The target was chloroplastic M-type thioredoxin from green plants (Viridiplantae).

Target sequence: MALVARRAAVPSARSSARPAFARAAPRRSVVVRAEAGAVNDDTFKNVVLESSVPVLVDFWAPWCGPCRIIAPVVDEIAGEYKDKLKCVKLNTDESPNVASEYGIRSIPTIMVFKGGKKCETIIGAVPKATIVQTVEKYLN

Starting minibinder sequence: QNIFKDYHLRIQNYIENNFKSKKAKELAYAYFEKDMAKAHKKLDGASDKEWLKEYKKMDKILEKEFAQIKD

Folding the sequences together gives this model.
Amino acid sequence: MALVARRAAVPSARSSARPAFARAAPRRSVVVRAEAGAVNDDTFKNVVLESSVPVLVDFWAPWCGPCRIIAPVVDEIAGEYKDKLKCVKLNTDESPNVASEYGIRSIPTIMVFKGGKKCETIIGAVPKATIVQTVEKYLN
Amino acid sequence: QNIFKDYHLRIQNYIENNFKSKKAKELAYAYFEKDMAKAHKKLDGASDKEWLKEYKKMDKILEKEFAQIKD
Repeated sequence: MALVARRAAVPSARSSARPAFARAAPRRSVVVRAEAGAVNDDTFKNVVLESSVPVLVDFWAPWCGPCRIIAPVVDEIAGEYKDKLKCVKLNTDESPNVASEYGIRSIPTIMVFKGGKKCETIIGAVPKATIVQTVEKYLN
Repeated sequence: QNIFKDYHLRIQNYIENNFKSKKAKELAYAYFEKDMAKAHKKLDGASDKEWLKEYKKMDKILEKEFAQIKD
């Protein structure tokens, strides 16, 4: 009758996953919440330039109204292309060095990186289909 | 220091204060983003001084484009 026991049991998936302290635990069970990660001046090289898969970078800032339209779109793409494409977001106020290096003069801006090189730049709050069409050219 | 932020906010504030409907604002942002994309191609790697000159040209272009928007 113990709860865990049931699932202990079985239940159900639902619960799936119980045991566990540990862990891991942490949170790996939540795939549908695949959100784009964050990068900054300190992590950009390791996360974006040294990535073994293509990387989509969303350049944004808190004061940018249209950037809010793109943020959830990038999260959707991150979930749909998990393992094939890494999606990250960069706050240009907090990471001025990367923003300057890549000549960011308008936001929202999306860039696609592959093999440590910038391959595409998309300026403005464009439809999801435009972003997807662009990214699919670079998938492995 | 951040002239692109200053310019973006100036145009964003203009759009938000001068258009009422959501569709008019969306069209205004689309014009702004399109003109900024053209400027970005033209001035890749350019100095802030060159960008400030471009912003003045864009003000005139945006003024004409915004005048066409029906709100």

All structures and binding outcomes described here were predicted by computation, not measured.

## Variant 1: F4I

Phe4, in the binder's first helix, lay against the target's Trp63, Ile104, Arg105 and Ile107. Relative to the starting design, F4I made the protein a far poorer predicted binder, and the change was dropped. Ile4 could not be placed reliably on the target. Isoleucine is hydrophobic too, but its short, branched side chain probably could not cover the surface reached by an aromatic ring.

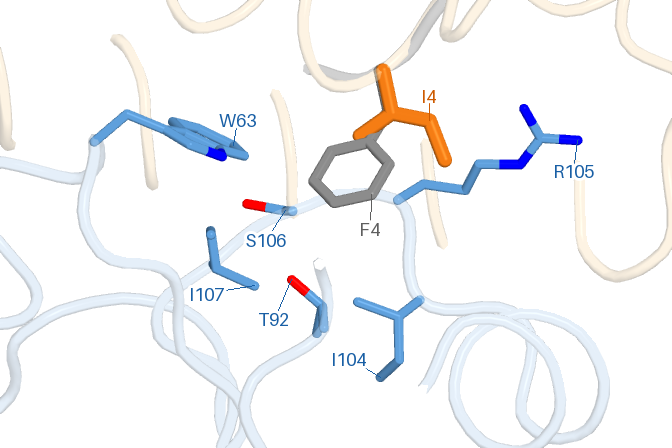
F4I, overlaid on the starting pose, with the old side chain in gray, the new one in orange and target residues, including Trp63, Ile104, Arg105 and Ile107, in blue. Each close-up shows one of several predicted models, with close polar atoms joined by dashes; the text goes by what most predictions agree on, which may be fewer bonds.

## Variant 2: H40D

His40, in the second helix, rested on the target's Arg105 and Ile123. Where H40D was made, predicted affinity climbed, and this variant became the working design. Asp40 touched only Ile123. Elsewhere, binder Lys5 lost its salt bridge to target Asp93, and binder Ala46 its backbone hydrogen bond to Arg105. A negative charge near Arg105 may have helped, but the contacts alone did not explain the gain.

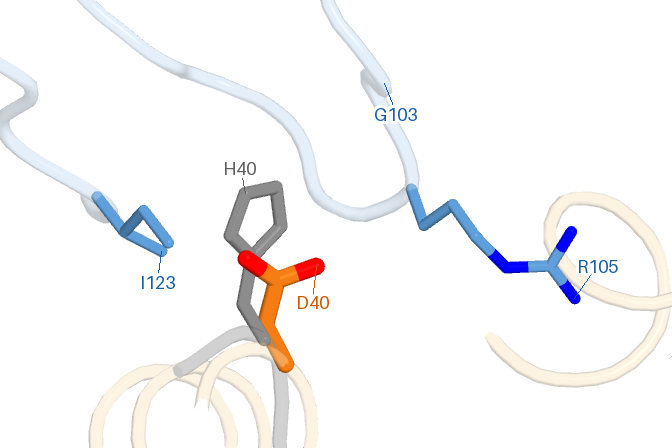
H40D beside target residues Gly103, Arg105 and Ile123.

## Variant 3: K5Y

Lys5, in the first helix, leaned on the target's Trp63. With K5Y in place, the working design remained by far the better predicted binder. The variant had no dependable bound arrangement, leaving no new contacts to inspect. A bulky, rigid ring may have fitted poorly where lysine's flexible chain had lain beside the tryptophan.

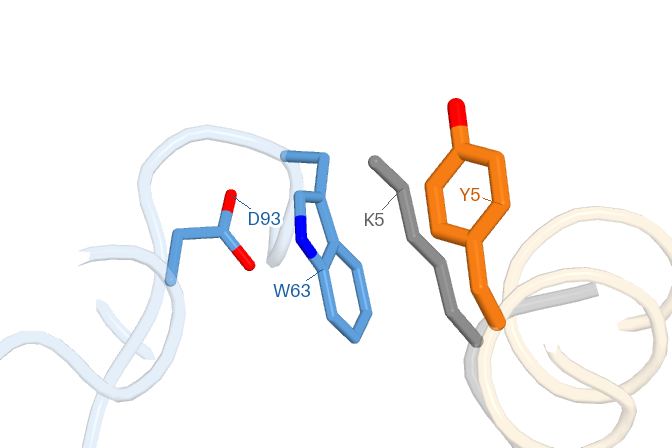
K5Y, overlaid on the working design's pose, with target residues Trp63 and Asp93.

## Variant 4: D48A

Asp48, in the third helix, formed a salt bridge with the target's Arg105. Compared with the working design, D48A gave a poorer predicted binder and was not kept. Ala48 made no lasting target contact, while binder Asp40 took up a salt bridge with Arg105. That substitute pairing apparently did not make up for the original.

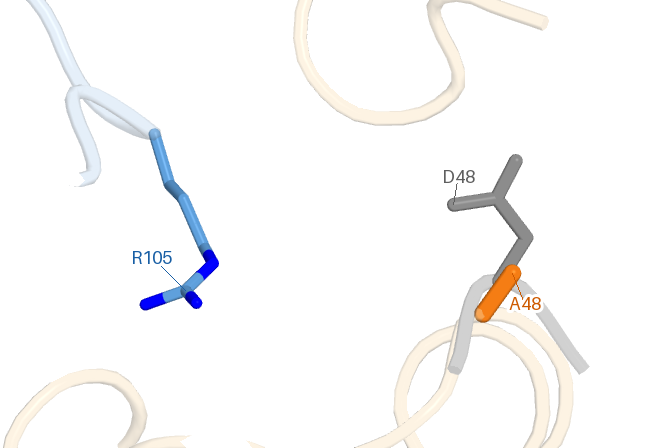
D48A with the target's Arg105.

## Variant 5: K34S

Lys34 sat in the second helix with no consistent contact to the target. When K34S was made, computed affinity rose, and the change joined H40D in the working design. Ser34 had no regular partner on the target either, so direct contacts did not account for the improvement. An indirect effect of removing a positive charge was one possibility.

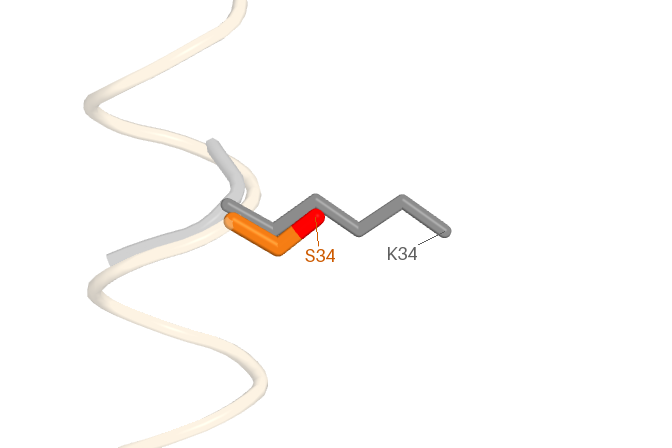
K34S, with no target residue near enough to be drawn.

## Variant 6: L9K

Leu9, in the first helix, made contact with the target's Trp63. Once L9K was introduced, the prediction strongly favored the working design, which kept its leucine. Lys9 still touched Trp63, so the difference probably lay in the quality of the contact. Leucine offers a compact nonpolar surface, whereas lysine is more mobile and carries a charge that is costly to shield from water.

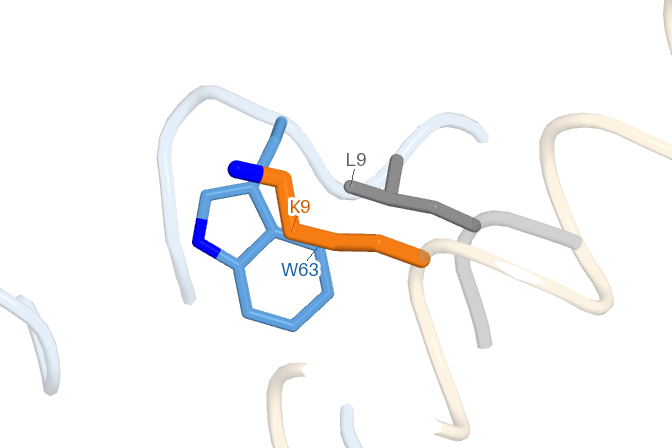
L9K next to the target's Trp63.

## Variant 7: K5L

K5L replaced the first-helix lysine that lay along the target's Trp63. Against the working design, it produced a much poorer predicted binder and was discarded. No reliable placement on the target emerged. Together with K5Y, this suggested that hydrophobic bulk could not stand in for lysine's long, unbranched, charged side chain. The working design lacked the bridge to target Asp93 at this stage, so breaking that bridge was not the explanation.

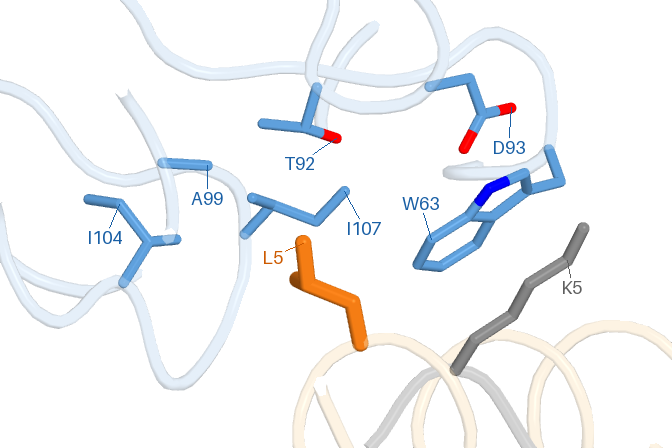
K5L among target residues including Trp63, Thr92 and Asp93.

## Variant 8: E33N

Glu33, in the second helix, lay over the target's Gly124 and hydrogen-bonded to the backbone of Ala125. Where E33N was made, modelled affinity fell steeply, so glutamate stayed. Asn33 still met Gly124, but the hydrogen bond was gone. Asparagine is shorter and uncharged, and it probably could not reach the backbone of this target loop as glutamate had.

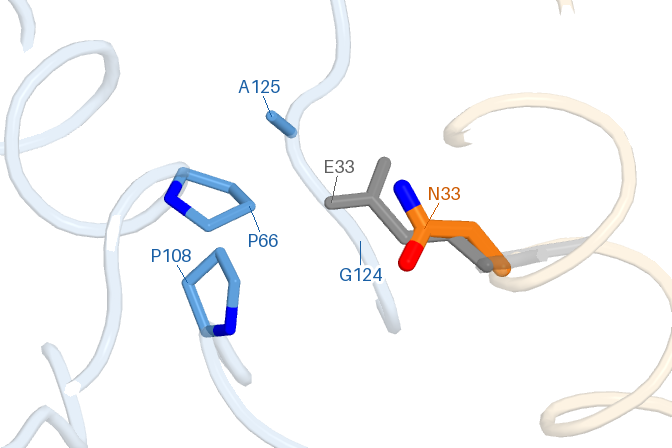
E33N with target residues Pro66, Pro108, Gly124 and Ala125.

## Variant 9: F4I

F4I was now applied to the design carrying K34S/H40D, in which Phe4 touched the target's Trp63, Arg105, Ser106 and Ile107. The working design was again much the better predicted binder and was retained. Ile4 reached only Arg105, although binder Ala46 regained its backbone hydrogen bond to that residue. The shrunken footprint supported the idea that position 4 needed a broad side chain to span neighboring target loops.

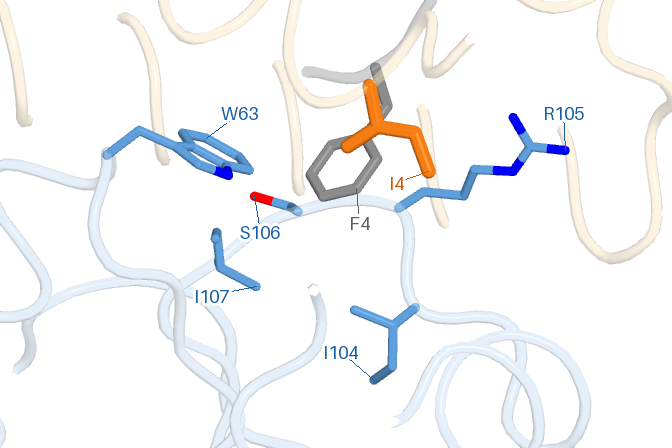
F4I with target residues Trp63, Ile104, Arg105, Ser106 and Ile107.

## Variant 10: F4W

F4W enlarged the first-helix ring that rested on the target's Trp63, Arg105, Ser106 and Ile107. Relative to the working design, it made a better predicted binder and was carried forward. Trp4 kept those partners and added Thr92 and Ile104. Nearby, binder His8 gained contact with Ser106 and a hydrogen bond to the Ile107 backbone, while binder Gln12 lost its bond to the backbone of target Gly65. The larger indole ring likely filled the space between the loops more completely.

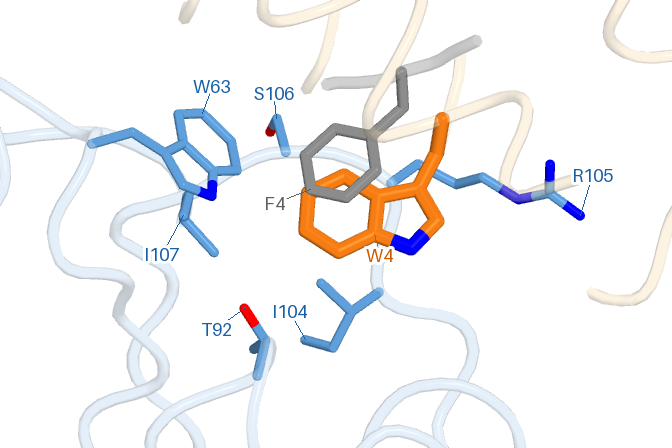
F4W amid target residues Trp63, Thr92 and Ile104 through Ile107.

## Variant 11: K5Y

In the working design containing Trp4, Lys5 touched the target's Trp63 and once more formed a salt bridge with Asp93. With K5Y, predicted affinity dropped sharply, and the change was set aside. As before, the tyrosine variant settled into no trustworthy pose. The suspected mismatch in shape may now have been compounded by the loss of a charge pair.

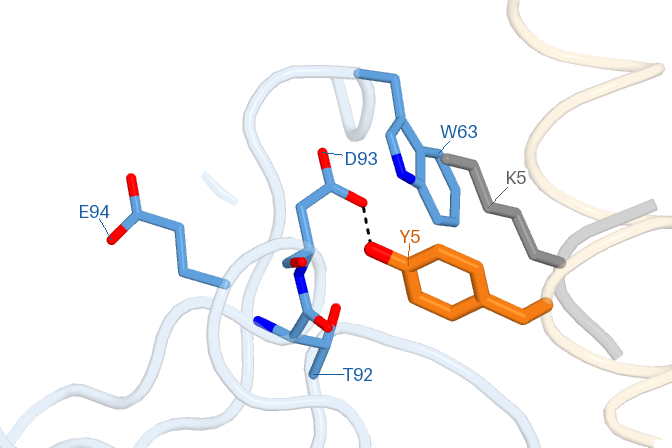
K5Y near target residues Trp63, Thr92, Asp93 and Glu94.

## Variant 12: W4N

Trp4 spread across the target's Trp63, Thr92 and the stretch from Ile104 to Ile107. When W4N went ahead, the working design stayed the better predicted binder by a wide margin. The variant's position on the target was too uncertain to assign contacts. Small, polar asparagine presumably left bare much of the surface that the indole had covered.

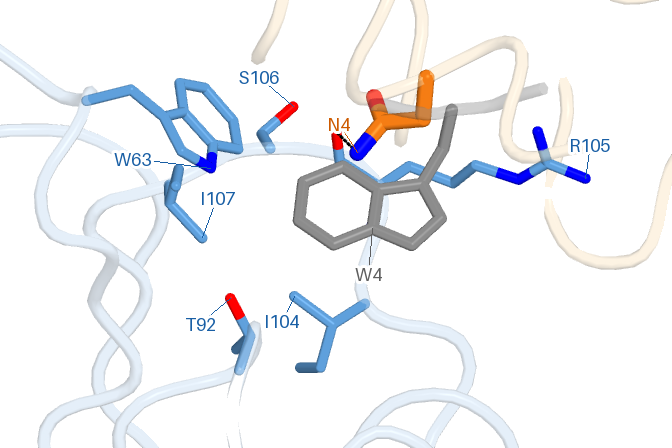
W4N with target residues Trp63, Thr92 and Ile104 through Ile107.

## Variant 13: H8Q

His8, a helical turn from Trp4, touched the target's Trp63, Ser106 and Ile107 and hydrogen-bonded to the Ile107 backbone. H8Q yielded a better predicted binder than the working design and was adopted. Gln8 preserved all those interactions, and the gains appeared around it. Binder Trp4 formed a hydrogen bond to the backbone of target Ile104, while binder Gln12 and Phe32 settled against Trp63 and Ser106, respectively. Flexible glutamine may have supplied the same polar link while letting its neighbors sit more snugly.

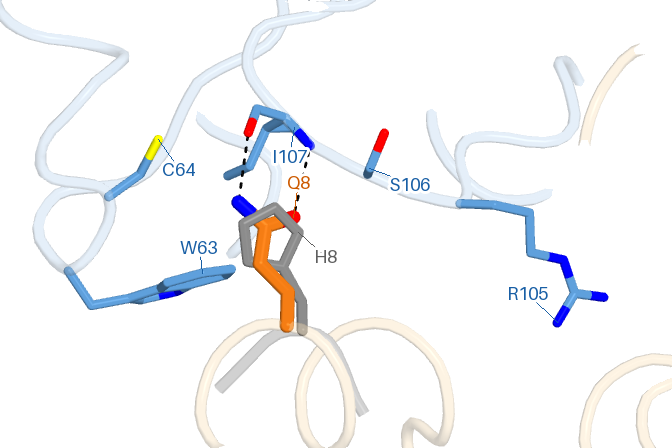
H8Q with target residues Trp63, Cys64, Arg105, Ser106 and Ile107.

## Variant 14: Y55L

Tyr55, in the third helix, only grazed the target's Arg105. Where Y55L was made, expected affinity declined, and tyrosine was kept. Leu55 had no persistent target contact, and binder Asp40 gained a salt bridge to Arg105. Meanwhile, binder Trp4 lost its contacts with target Trp63 and Thr92 and its hydrogen bond to Ile104. Tyr55 may therefore have braced the binding surface, despite contributing little contact of its own.

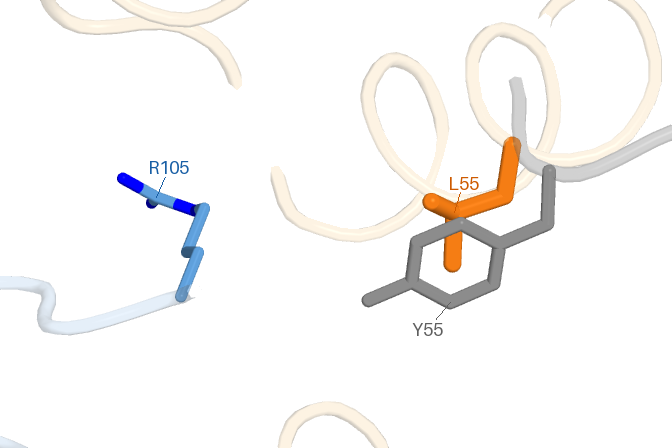
Y55L beside the target's Arg105.

## Variant 15: W4F

W4F restored the original phenylalanine, now alongside Gln8. The outgoing Trp4 touched the target's Trp63, Thr92 and Ile104 through Ile107, and hydrogen-bonded to the Ile104 backbone. The working design was predicted to bind far better than this variant and stood unchanged.

Phe4 reached only Ile104, Arg105 and Ser106, and the binder shifted on the target. Its Lys5 left Trp63, and its Gln8 lost both the Ser106 contact and the Ile107 hydrogen bond. Binder Phe32 and Glu33 moved against Trp63, with Glu33 also meeting target Cys64. Tryptophan thus seemed to anchor the whole pose, perhaps more so with glutamine at position 8.

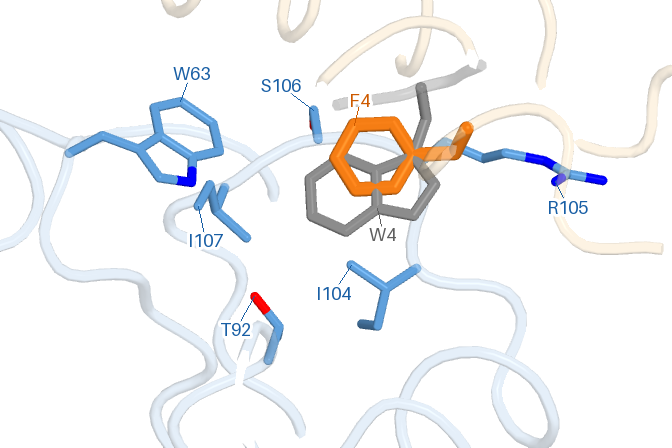
W4F among target residues Trp63, Thr92 and Ile104 through Ile107.

## Variant 16: K5M

Lys5 lay against the target's Trp63 and paired with Asp93. Relative to the working design, K5M made a poorer predicted binder and was not retained. Met5 touched Trp63 and Thr92 but could not form the salt bridge. Methionine resembles lysine in being long and unbranched, which may explain why the loss was milder than with tyrosine or leucine, though those were tried in earlier designs. The remaining deficit pointed to a role for the charge.

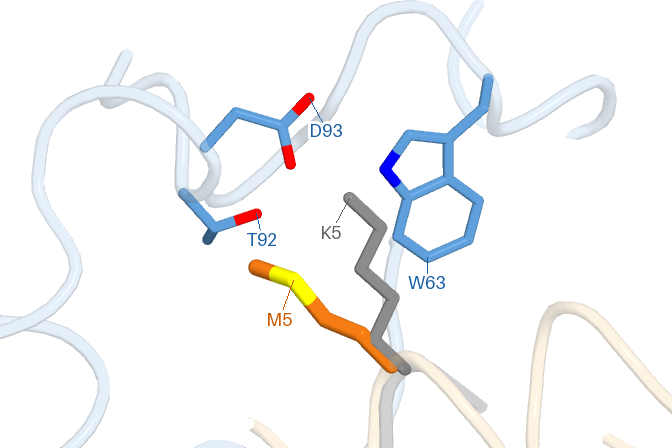
K5M with target residues Trp63, Thr92 and Asp93.

## The final design

The best design overall was variant 13, carrying F4W/H8Q/K34S/H40D. It was predicted to bind far better than the starting design, and its interface was modelled with confidence.

Final sequence: QNIWKDYQLRIQNYIENNFKSKKAKELAYAYFESDMAKADKKLDGASDKEWLKEYKKMDKILEKEFAQIKD

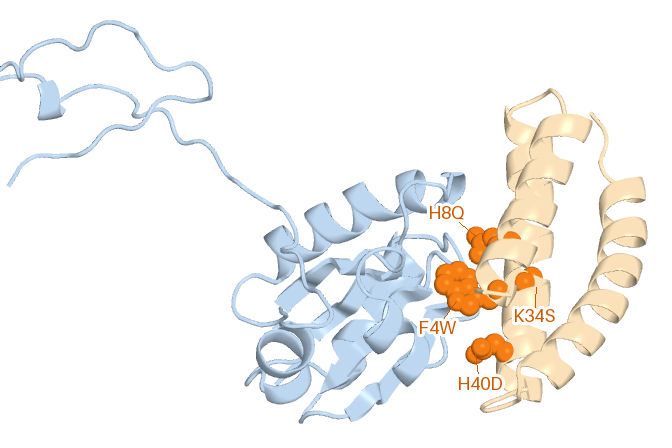
The whole final complex, with the target in pale blue, the binder in pale orange and side chains that differ from the start as orange spheres.

## What this target wanted from a binder

The predictions favored a first helix fitted against the target's Trp63 and its Ile104 to Ile107 loop. Binder position 4 did best with tryptophan, which offered both a broad aromatic surface and a hydrogen bond to the target backbone. Position 5 favored lysine, able to lie along Trp63 and reach Asp93. Glutamine was preferred to histidine at position 8, and nonpolar leucine to lysine at position 9.

On the other helices, the predictions favored Glu33 for reaching the target's Ala125 backbone, Asp48 for pairing with Arg105, and Tyr55 as a likely support. Asp40 and Ser34 also helped, for less evident reasons. Binder Gln12, Tyr29, Phe32, Met36, Ala37 and Trp51 completed the interface but were never varied.

The changes to avoid, by these predictions, were a smaller side chain at position 4, an uncharged one at 5 (especially if branched or aromatic), a positive charge at 9, a shorter neutral residue at 33, and removal of the acid at 48 or the ring at 55.